# Fitting a nanobody to a Roadblock/LAMTOR2 domain

The surface this nanobody covers spans helices, strands and loops, and mixes hydrophobic side chains with charged ones. It belongs to a Roadblock/LAMTOR2 domain-containing protein from the TACK group of archaea.

Target sequence: MKAKYALEQSALEQKCDTLLKENEIRFVGLINSMGRLVAGGFKSCIDSPEDEAERQKMYMELVLRVSMRKDFDYCLGEVKYSASRREKAVMMSFPIDSFVMLISAEPNVDIDKTAGKIIKTIELN

Starting nanobody: QLQLVESGGGLVQAGGSMRLSCAASRNIGDLRVGWHRQAPGKQRELVAKIYDGITDYADSVKGRFTISRDNTKNTVYLQMNSLKVEDTAVYYCAAVDFDEFRAYWGQGTQVTVSS

Here is the predicted structure of the unmutated complex.
């Protein structure tokens, strides 16, 4: 179990780095089930653990919301992504096993097209 | 949008002092602002940060460097005392806006500490 998660986390970390190279992406973060940012961050920034702790309440609320949506998987199927369009940013979340990948993008992106590219990157071996 | 411009770098003798300034194009009092540095051949590292009145420092500079903010001038400072040759680097100002989920960087200013 732990060895598998370490290998999958390392692979997901590489996917965060790949996604951060896209011009329209501002932030890509991998958040674990305890609401901690374990990989990724802002473009051109190397975040420290102390930096991500400032946002932990927000990350825990996201993780709990994603977990609550899974209660309906038996009748609605699995969540592919959730998105909100705000005036200053598009925020997207992608459930991946026990992780959530949180992504912020430019406010004018095509959400479905962008989410589709992100899902393909996540699913690529 | 936000522009950050660093100034105050240059050549200084070991043991000396220098103050860097980061001038912002708008009010940044609600942002997390930090100084980072990148020495030749090394990765960029956080040196000092200020957010919501709380300051934090890398272990290598504690007691020697002080970050401060003057909101009336939209400026963040890094006071560097007791400078060492290993403090030689390009110093960058950065700000994180958590409402935009975006980071902004300045162009950098060179600090060279000679023995």
């Amino acid at each position: 179990m732990k060895a598998k998660y370490a290998l999958e986390q390392s692979a997901l970390e590489q996917k965060c780095d790949t996604l951060l190279k896209e011009n329209e992406i501002r932030f890509v973060g991998l958040i674990n089930s305890m609401g901690r940012l374990v990989a990724g961050g802002f473009k051109s920034c190397i975040d420290s653990p102390e930096d991500e702790a400032e946002r932990q309440k927000m990350y825990m609320e996201l993780v709990l919301r994603v977990s609550m949506r899974k209660d309906f998987d038996y009748c609605l199927g699995e969540v592919k992504y959730s998105a909100s369009r705000r005036e200053k940013a598009v925020m997207m979340s992608f459930p991946i096993d026990s992780f959530v990948m949180l992504i912020s993008a430019e406010p004018n992106v095509d959400i479905d097209k962008t989410a589709g590219k992100i899902i393909k990157t996540i699913e690529l071996n | 949008q936000l522009q950050l411009v660093e100034s105050g770098g240059g050549l200084v003798q070991a043991g000396g002092s220098m103050r860097l300034s980061c001038a912002a194009s708008r009010n940044i009092g609600d942002l997390r602002v930090g100084w980072h540095r990148q020495a030749p051949g090394k990765q960029r590292e956080l040196v000092a940060k200020i957010y919501d009145g709380i300051t934090d420092y890398a272990d290598s500079v504690k007691g020697r460097f002080t970050i401060s903010r003057d909101n009336t001038k939209n400026t963040v400072y890094l006071q560097m005392n007791s400078l060492k040759v290993e403090d030689t680097a390009v110093y960058y100002c950065a700000a994180v806006d958590f409402d935009e989920f975006r980071a902004y960087w300045g162009q950098g200013t060179q600090v060279t500490v000679s023995s």

All structures and binding outcomes here are computed, and none has been tested experimentally. Each round edits the parent sequence, meaning the best design so far. Residues are numbered sequentially along each chain, not by an antibody scheme.

## Round 1: Phe101Trp

Problem: Is Phe101Trp, in the binder's CDR3 loop, tolerated without loss of affinity?

Solution: Yes, and predicted affinity even improves. The starting design has no reliable placement, whereas Trp101 settles against target Phe27, Phe42, Met58, Tyr59, Met91, Leu102 and Ser104, with a backbone hydrogen bond to Ser104. The larger ring probably fills this mostly hydrophobic pocket better. The edit is kept.

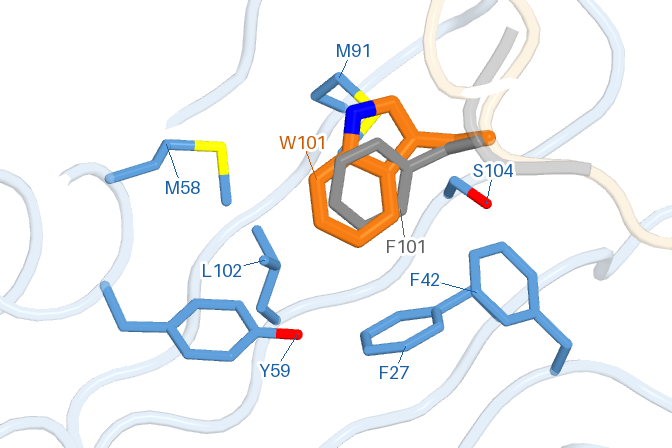
Phe101Trp among target residues including Phe27, Phe42 and Met58, with the old side chain gray, the new one orange and the target's residues blue. These views use one predicted model apiece and draw its polar contacts as dashes; the text counts only contacts that most of the models share.

## Round 2: Ala103Val

Problem: Does Ala103Val in CDR3 make the binder stick better?

Solution: No, predicted binding is far worse. Ala103 rests against target Phe42, and with valine the binder has no dependable position. There may be no room for a branched side chain. Alanine stays.

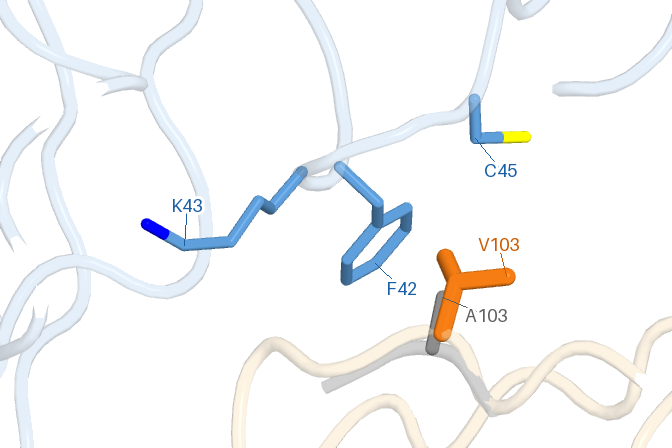
Ala103Val overlaid on the parent's pose, beside target Phe42, Lys43 and Cys45.

## Round 3: Asp56Thr and Phe98Tyr

Problem: Would Asp56Thr in CDR2 with Phe98Tyr in CDR3 mature affinity?

Solution: Yes, predicted affinity rises. Position 56 has no consistent target contact before or after. Phe98 lies against target Phe42 and Arg55, while Tyr98 here keeps only Arg55. Elsewhere, binder Arg102 gains a salt bridge to target Glu106. Neither edit can take sole credit, and both are carried forward.

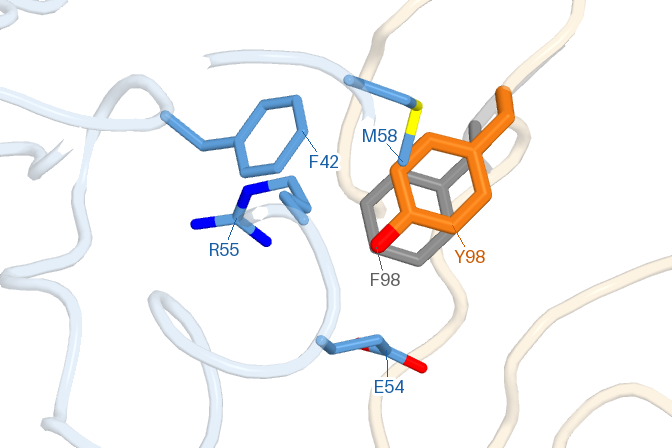
Phe98Tyr with target Phe42, Glu54, Arg55 and Met58.

## Round 4: Arg32Asn and Arg102Tyr

Problem: Could Arg32Asn in CDR1 with Arg102Tyr in CDR3 boost binding?

Solution: No, expected binding falls sharply. In the parent, Arg32 pairs with target Asp51 and Arg102 with target Glu106. The variant removes both positive charges and has no convincing placement, so the edits' effects cannot be separated. The parent sequence stands.

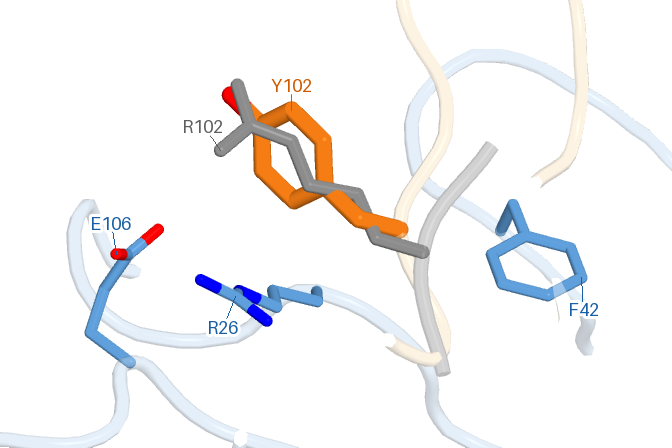
Arg102Tyr with target Arg26, Phe42 and Glu106.

## Round 5: Asp52Lys and Ile54Arg

Problem: True or false: a variant with Asp52Lys and Ile54Arg in CDR2 binds about as well as the parent sequence?

Solution: False; it is predicted to bind far better. Neither position touches the target steadily, before or after. Binder framework residues His36 and Leu46 gain packing against target Ile46, while binder Lys49 loses its salt bridge to target Glu54. Added positive charge may suit the target's acidic stretch of Glu50, Asp51 and Glu54, though no direct contact shows this. Both edits are kept.

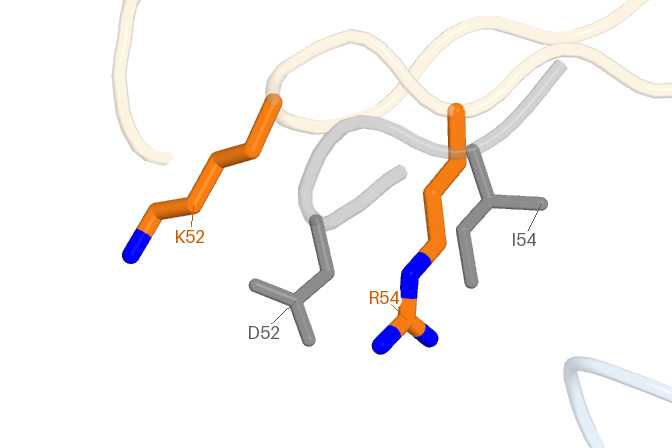
Asp52Lys and Ile54Arg, with the old binder overlaid on the new pose and no target residue near enough to draw.

## Round 6: Asp99Ser and Glu100Lys

Problem: What would you anticipate from Asp99Ser with Glu100Lys in CDR3?

Solution: A large decline in predicted binding. Both positions stay near target Lys88, and position 100 keeps its backbone hydrogen bond to target Arg26. However, the binder shifts, and its His36 and Leu46 lose contacts with target Ile46. Replacing two acids with a neutral and a positive residue plausibly suits this basic patch poorly. Neither edit is kept.

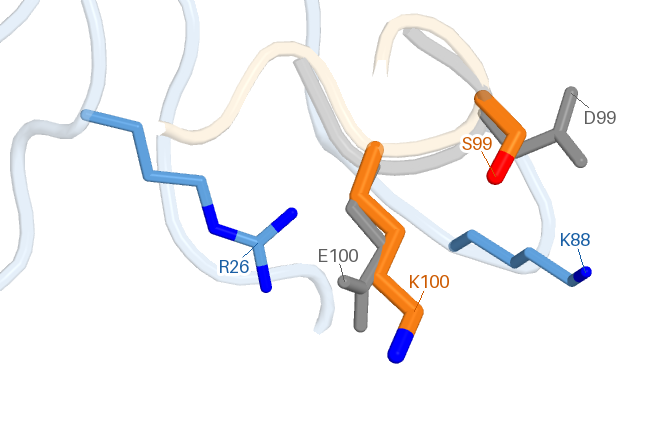
Asp99Ser and Glu100Lys with target Arg26 and Lys88.

## Round 7: Glu100Asp and Arg102Lys

Problem: Does CDR3 tolerate Glu100Asp with Arg102Lys?

Solution: No, much of the predicted affinity is lost. In the parent, Glu100 lies against target Lys88, while Arg102 bridges to target Glu106 and leans on target Arg26 despite their like charges. The variant preserves charge yet cannot be placed reliably, suggesting that length or shape matters at one or both positions. Both edits are dropped.

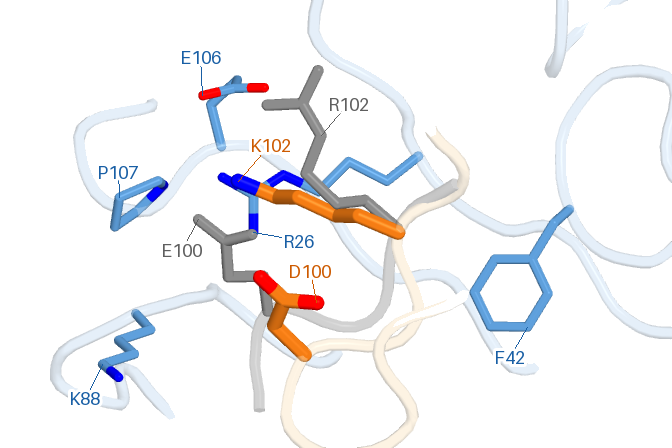
Glu100Asp and Arg102Lys overlaid on the parent's pose, near target Arg26, Lys88 and Glu106.

## Round 8: Val96Ile

Problem: Does Val96Ile in CDR3 tighten the binder's hold?

Solution: No, predicted binding stays roughly where it was. Isoleucine keeps valine's contact with target Phe42 and also reaches Cys45, apparently to little benefit. Valine stays.

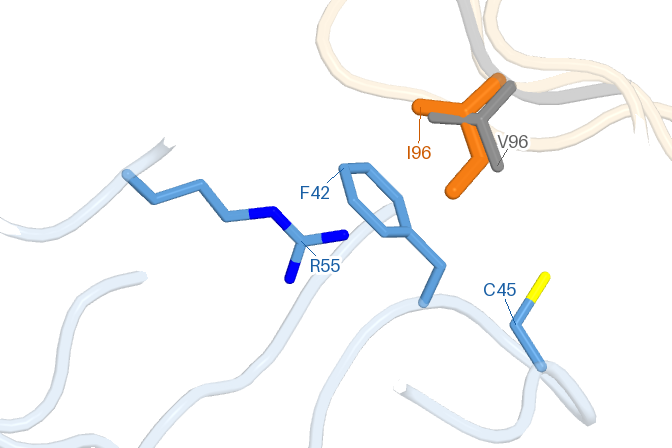
Val96Ile with target Phe42, Cys45 and Arg55.

## Round 9: Asp99Gln and Trp101Leu

Problem: Would Asp99Gln with Trp101Leu count as affinity maturation?

Solution: No, predicted affinity erodes severely. Position 99 trades a glancing contact with target Lys88 for one with Met91. Leu101 stays in the pocket but loses the contact with target Arg55 and the backbone hydrogen bond to Ser104. Binder Tyr98 also loses contacts, and gains elsewhere evidently do not compensate. Leucine may be too small, although the pair does not isolate it. Neither edit is kept.

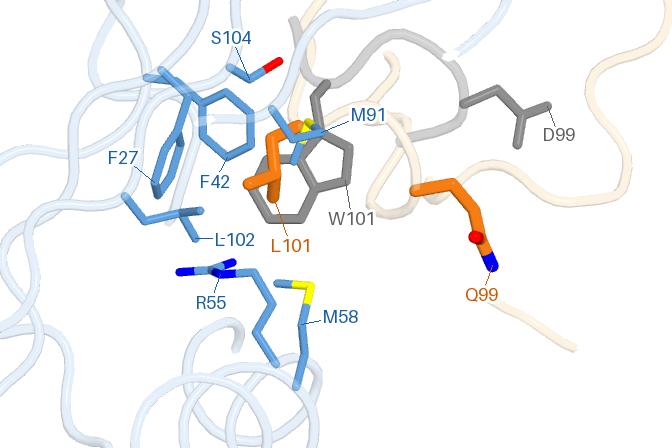
Asp99Gln and Trp101Leu with target residues including Phe42, Arg55, Met91 and Ser104.

## Round 10: Trp101Met

Problem: Could Trp101Met strengthen binding?

Solution: No, modelled binding is far weaker. Methionine keeps the backbone hydrogen bond to target Ser104 but no longer reaches Arg55 or Met58. The pocket seems to need tryptophan's broad ring as well as its hydrophobicity. Tryptophan stays.

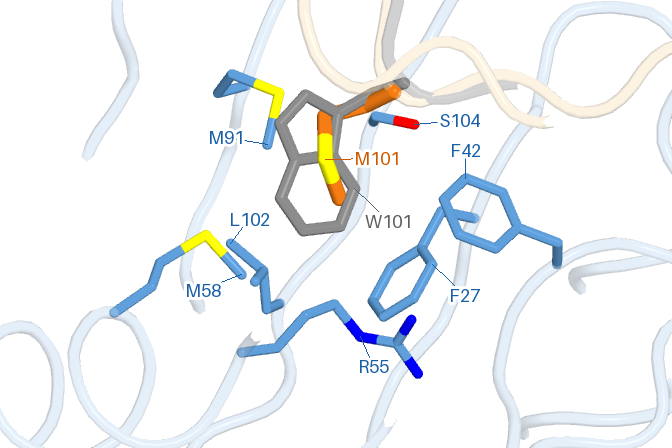
Trp101Met with target residues including Arg55, Met58 and Ser104.

## Round 11: Arg32Leu

Problem: True or false: the Arg32Leu variant and the parent sequence bind about equally?

Solution: False; the variant is predicted to bind worse. Arg32 now forms a salt bridge with target Glu54, whereas leucine only grazes Glu52. The binder shifts, losing contacts with target Ile46 and Glu106. A nonpolar side chain is probably a poor partner for this acidic surface. The edit is dropped.

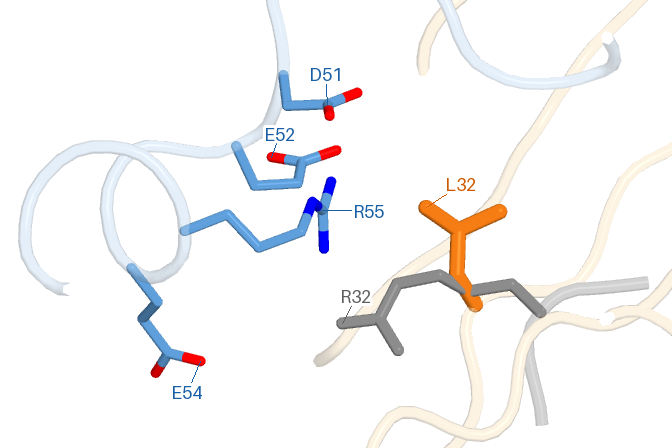
Arg32Leu with target Asp51, Glu52, Glu54 and Arg55.

## Round 12: Ala103Trp

Problem: What outcome would you expect from Ala103Trp?

Solution: A steep predicted decline. Alanine's fit against target Phe42 gives way to a complex with no trustworthy arrangement. As with valine, crowding is the likely cause. The parent sequence stands.

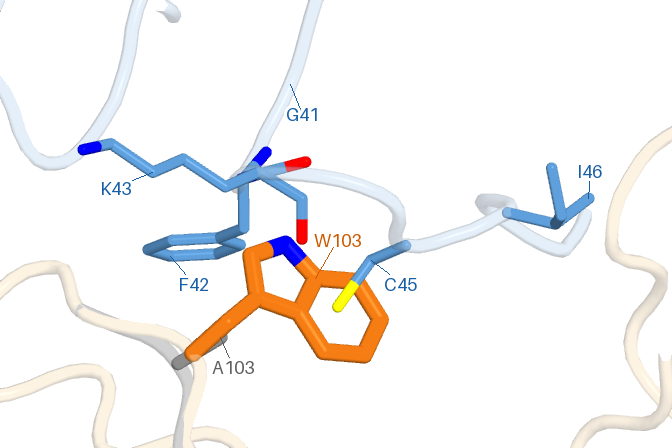
Ala103Trp overlaid on the parent's pose, near target Phe42, Lys43 and Cys45.

## Round 13: Val96Leu and Glu100Asn

Problem: Are Val96Leu and Glu100Asn tolerated together?

Solution: No, computed affinity drops heavily. In the parent, Val96 touches target Phe42 and Glu100 touches target Lys88, but the variant's placement is uncertain. Altered branching, lost negative charge or both could be responsible. Neither edit is kept.

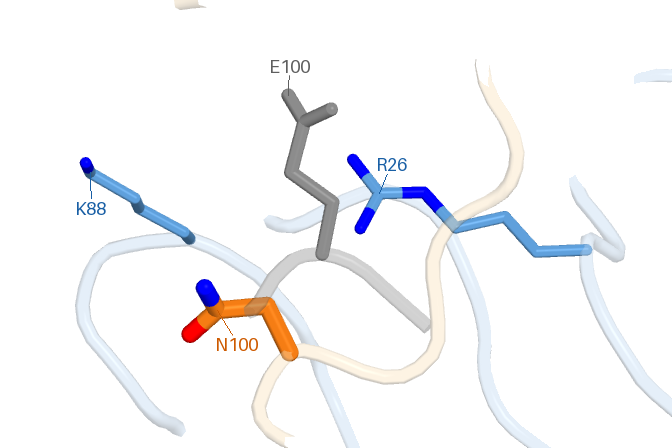
Glu100Asn with target Arg26 and Lys88.

## Round 14: Glu100Asp

Problem: Does Glu100Asp alone help the binder stick?

Solution: No, it makes predicted binding worse. Aspartate keeps the contacts with target Arg26 and Lys88. Although binder Arg32 and Lys49 gain contacts, Trp101 loses target Arg55, Arg102 loses target Glu106, and framework Trp105 loses its hydrogen bond to target Lys43. The shorter side chain may pull CDR3 out of position. Glutamate stays.

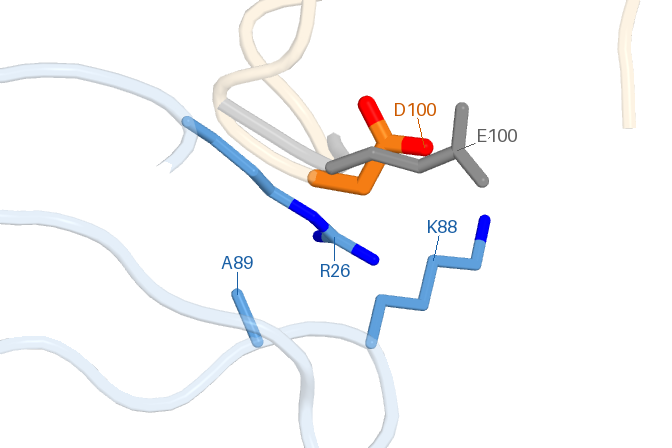
Glu100Asp with target Arg26, Lys88 and Ala89.

## Round 15: Arg32Asn

Problem: Would Arg32Asn alone be an affinity-maturing edit?

Solution: Yes, predicted affinity improves. Arginine's salt bridge to target Glu54 gives way to a hydrogen bond from Asn32 to target Asp51. Binder Lys52 now pairs with Glu54, and binder Lys49 bonds to the backbone of target Ile46. A compact polar residue may leave these lysines room to engage. This points to Arg102Tyr as the trouble in round 4, although that parent differs. The edit is kept.

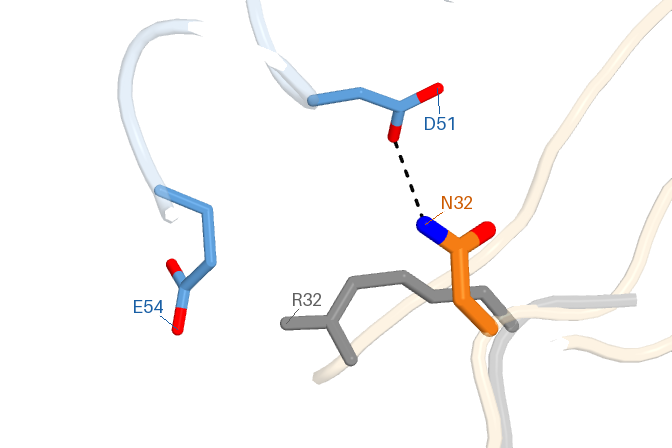
Arg32Asn with target Asp51 and Glu54.

## Round 16: Val96Ile and Glu100Asp

Problem: Could Val96Ile and Glu100Asp together boost binding?

Solution: No, expected binding is greatly reduced. Ile96 again adds target Cys45 and Asp100 keeps its partners, but binder Arg102 loses target Glu106, and the framework loses packing against target Ile46 and Ser48. The earlier single edits make aspartate the likelier cause, without explaining the size of the drop. Neither edit is kept.

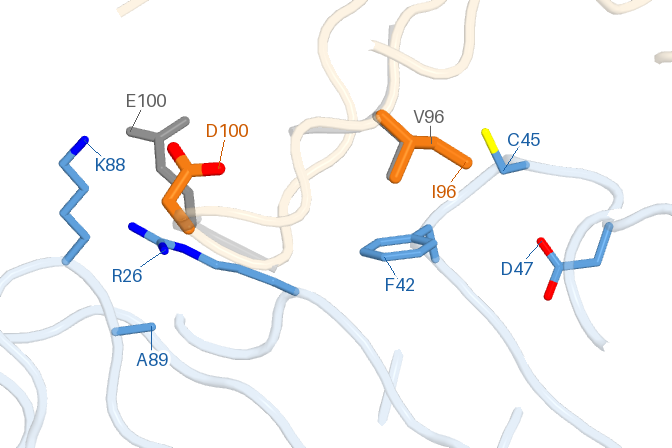
Val96Ile and Glu100Asp with target residues including Arg26, Phe42, Cys45 and Lys88.

## Round 17: Asn32Tyr and Arg102Gly

Problem: True or false: Asn32Tyr with Arg102Gly leaves binding about the same?

Solution: False; predicted binding is far worse. The edits replace the side chains that engage target Asp51 and Glu106, and no reliable complex emerges. Bulk at 32, or lost charge and added flexibility at 102, could each contribute. Both edits are dropped.

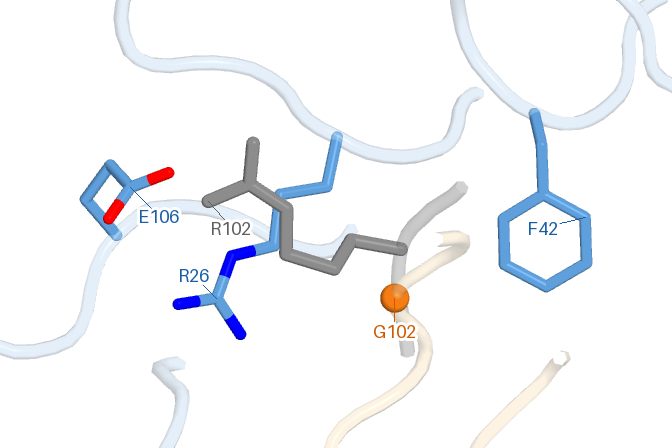
Arg102Gly with target Arg26, Phe42 and Glu106.

## The resulting design

The best design comes from round 15 and is predicted to bind far better than the start, with a confidently modelled interface. It carries Arg32Asn, Asp52Lys, Ile54Arg, Asp56Thr, Phe98Tyr and Phe101Trp.

Final sequence: QLQLVESGGGLVQAGGSMRLSCAASRNIGDLNVGWHRQAPGKQRELVAKIYKGRTTYADSVKGRFTISRDNTKNTVYLQMNSLKVEDTAVYYCAAVDYDEWRAYWGQGTQVTVSS

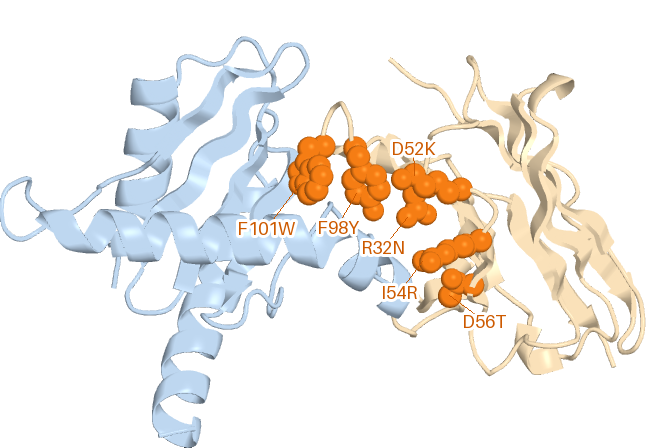
The whole final complex, with the target pale blue, the binder pale orange and side chains that differ from the start as orange spheres.

## What this target wants

The predictions favor a CDR3 anchored by tryptophan at 101, in the pocket lined by target Phe27, Phe42, Met58 and Met91. Binder Val96, Tyr98 and a small Ala103 gather around target Phe42, while glutamate at 100 meets target Lys88 and arginine at 102 pairs with target Glu106.

Toward the target's acidic helical stretch, they favor a compact polar residue at 32 and a positively charged CDR2, with binder Lys49 and Lys52 pairing with target Asp51 and Glu54. Framework His36, Leu46 and Trp105 hold the target loop from Lys43 to Ser48.

The predictions argue against enlarging binder position 103, shrinking 101, shortening Glu100 or placing leucine at 32. Replacing Arg102 also looks risky, though it is only ever tested alongside another edit.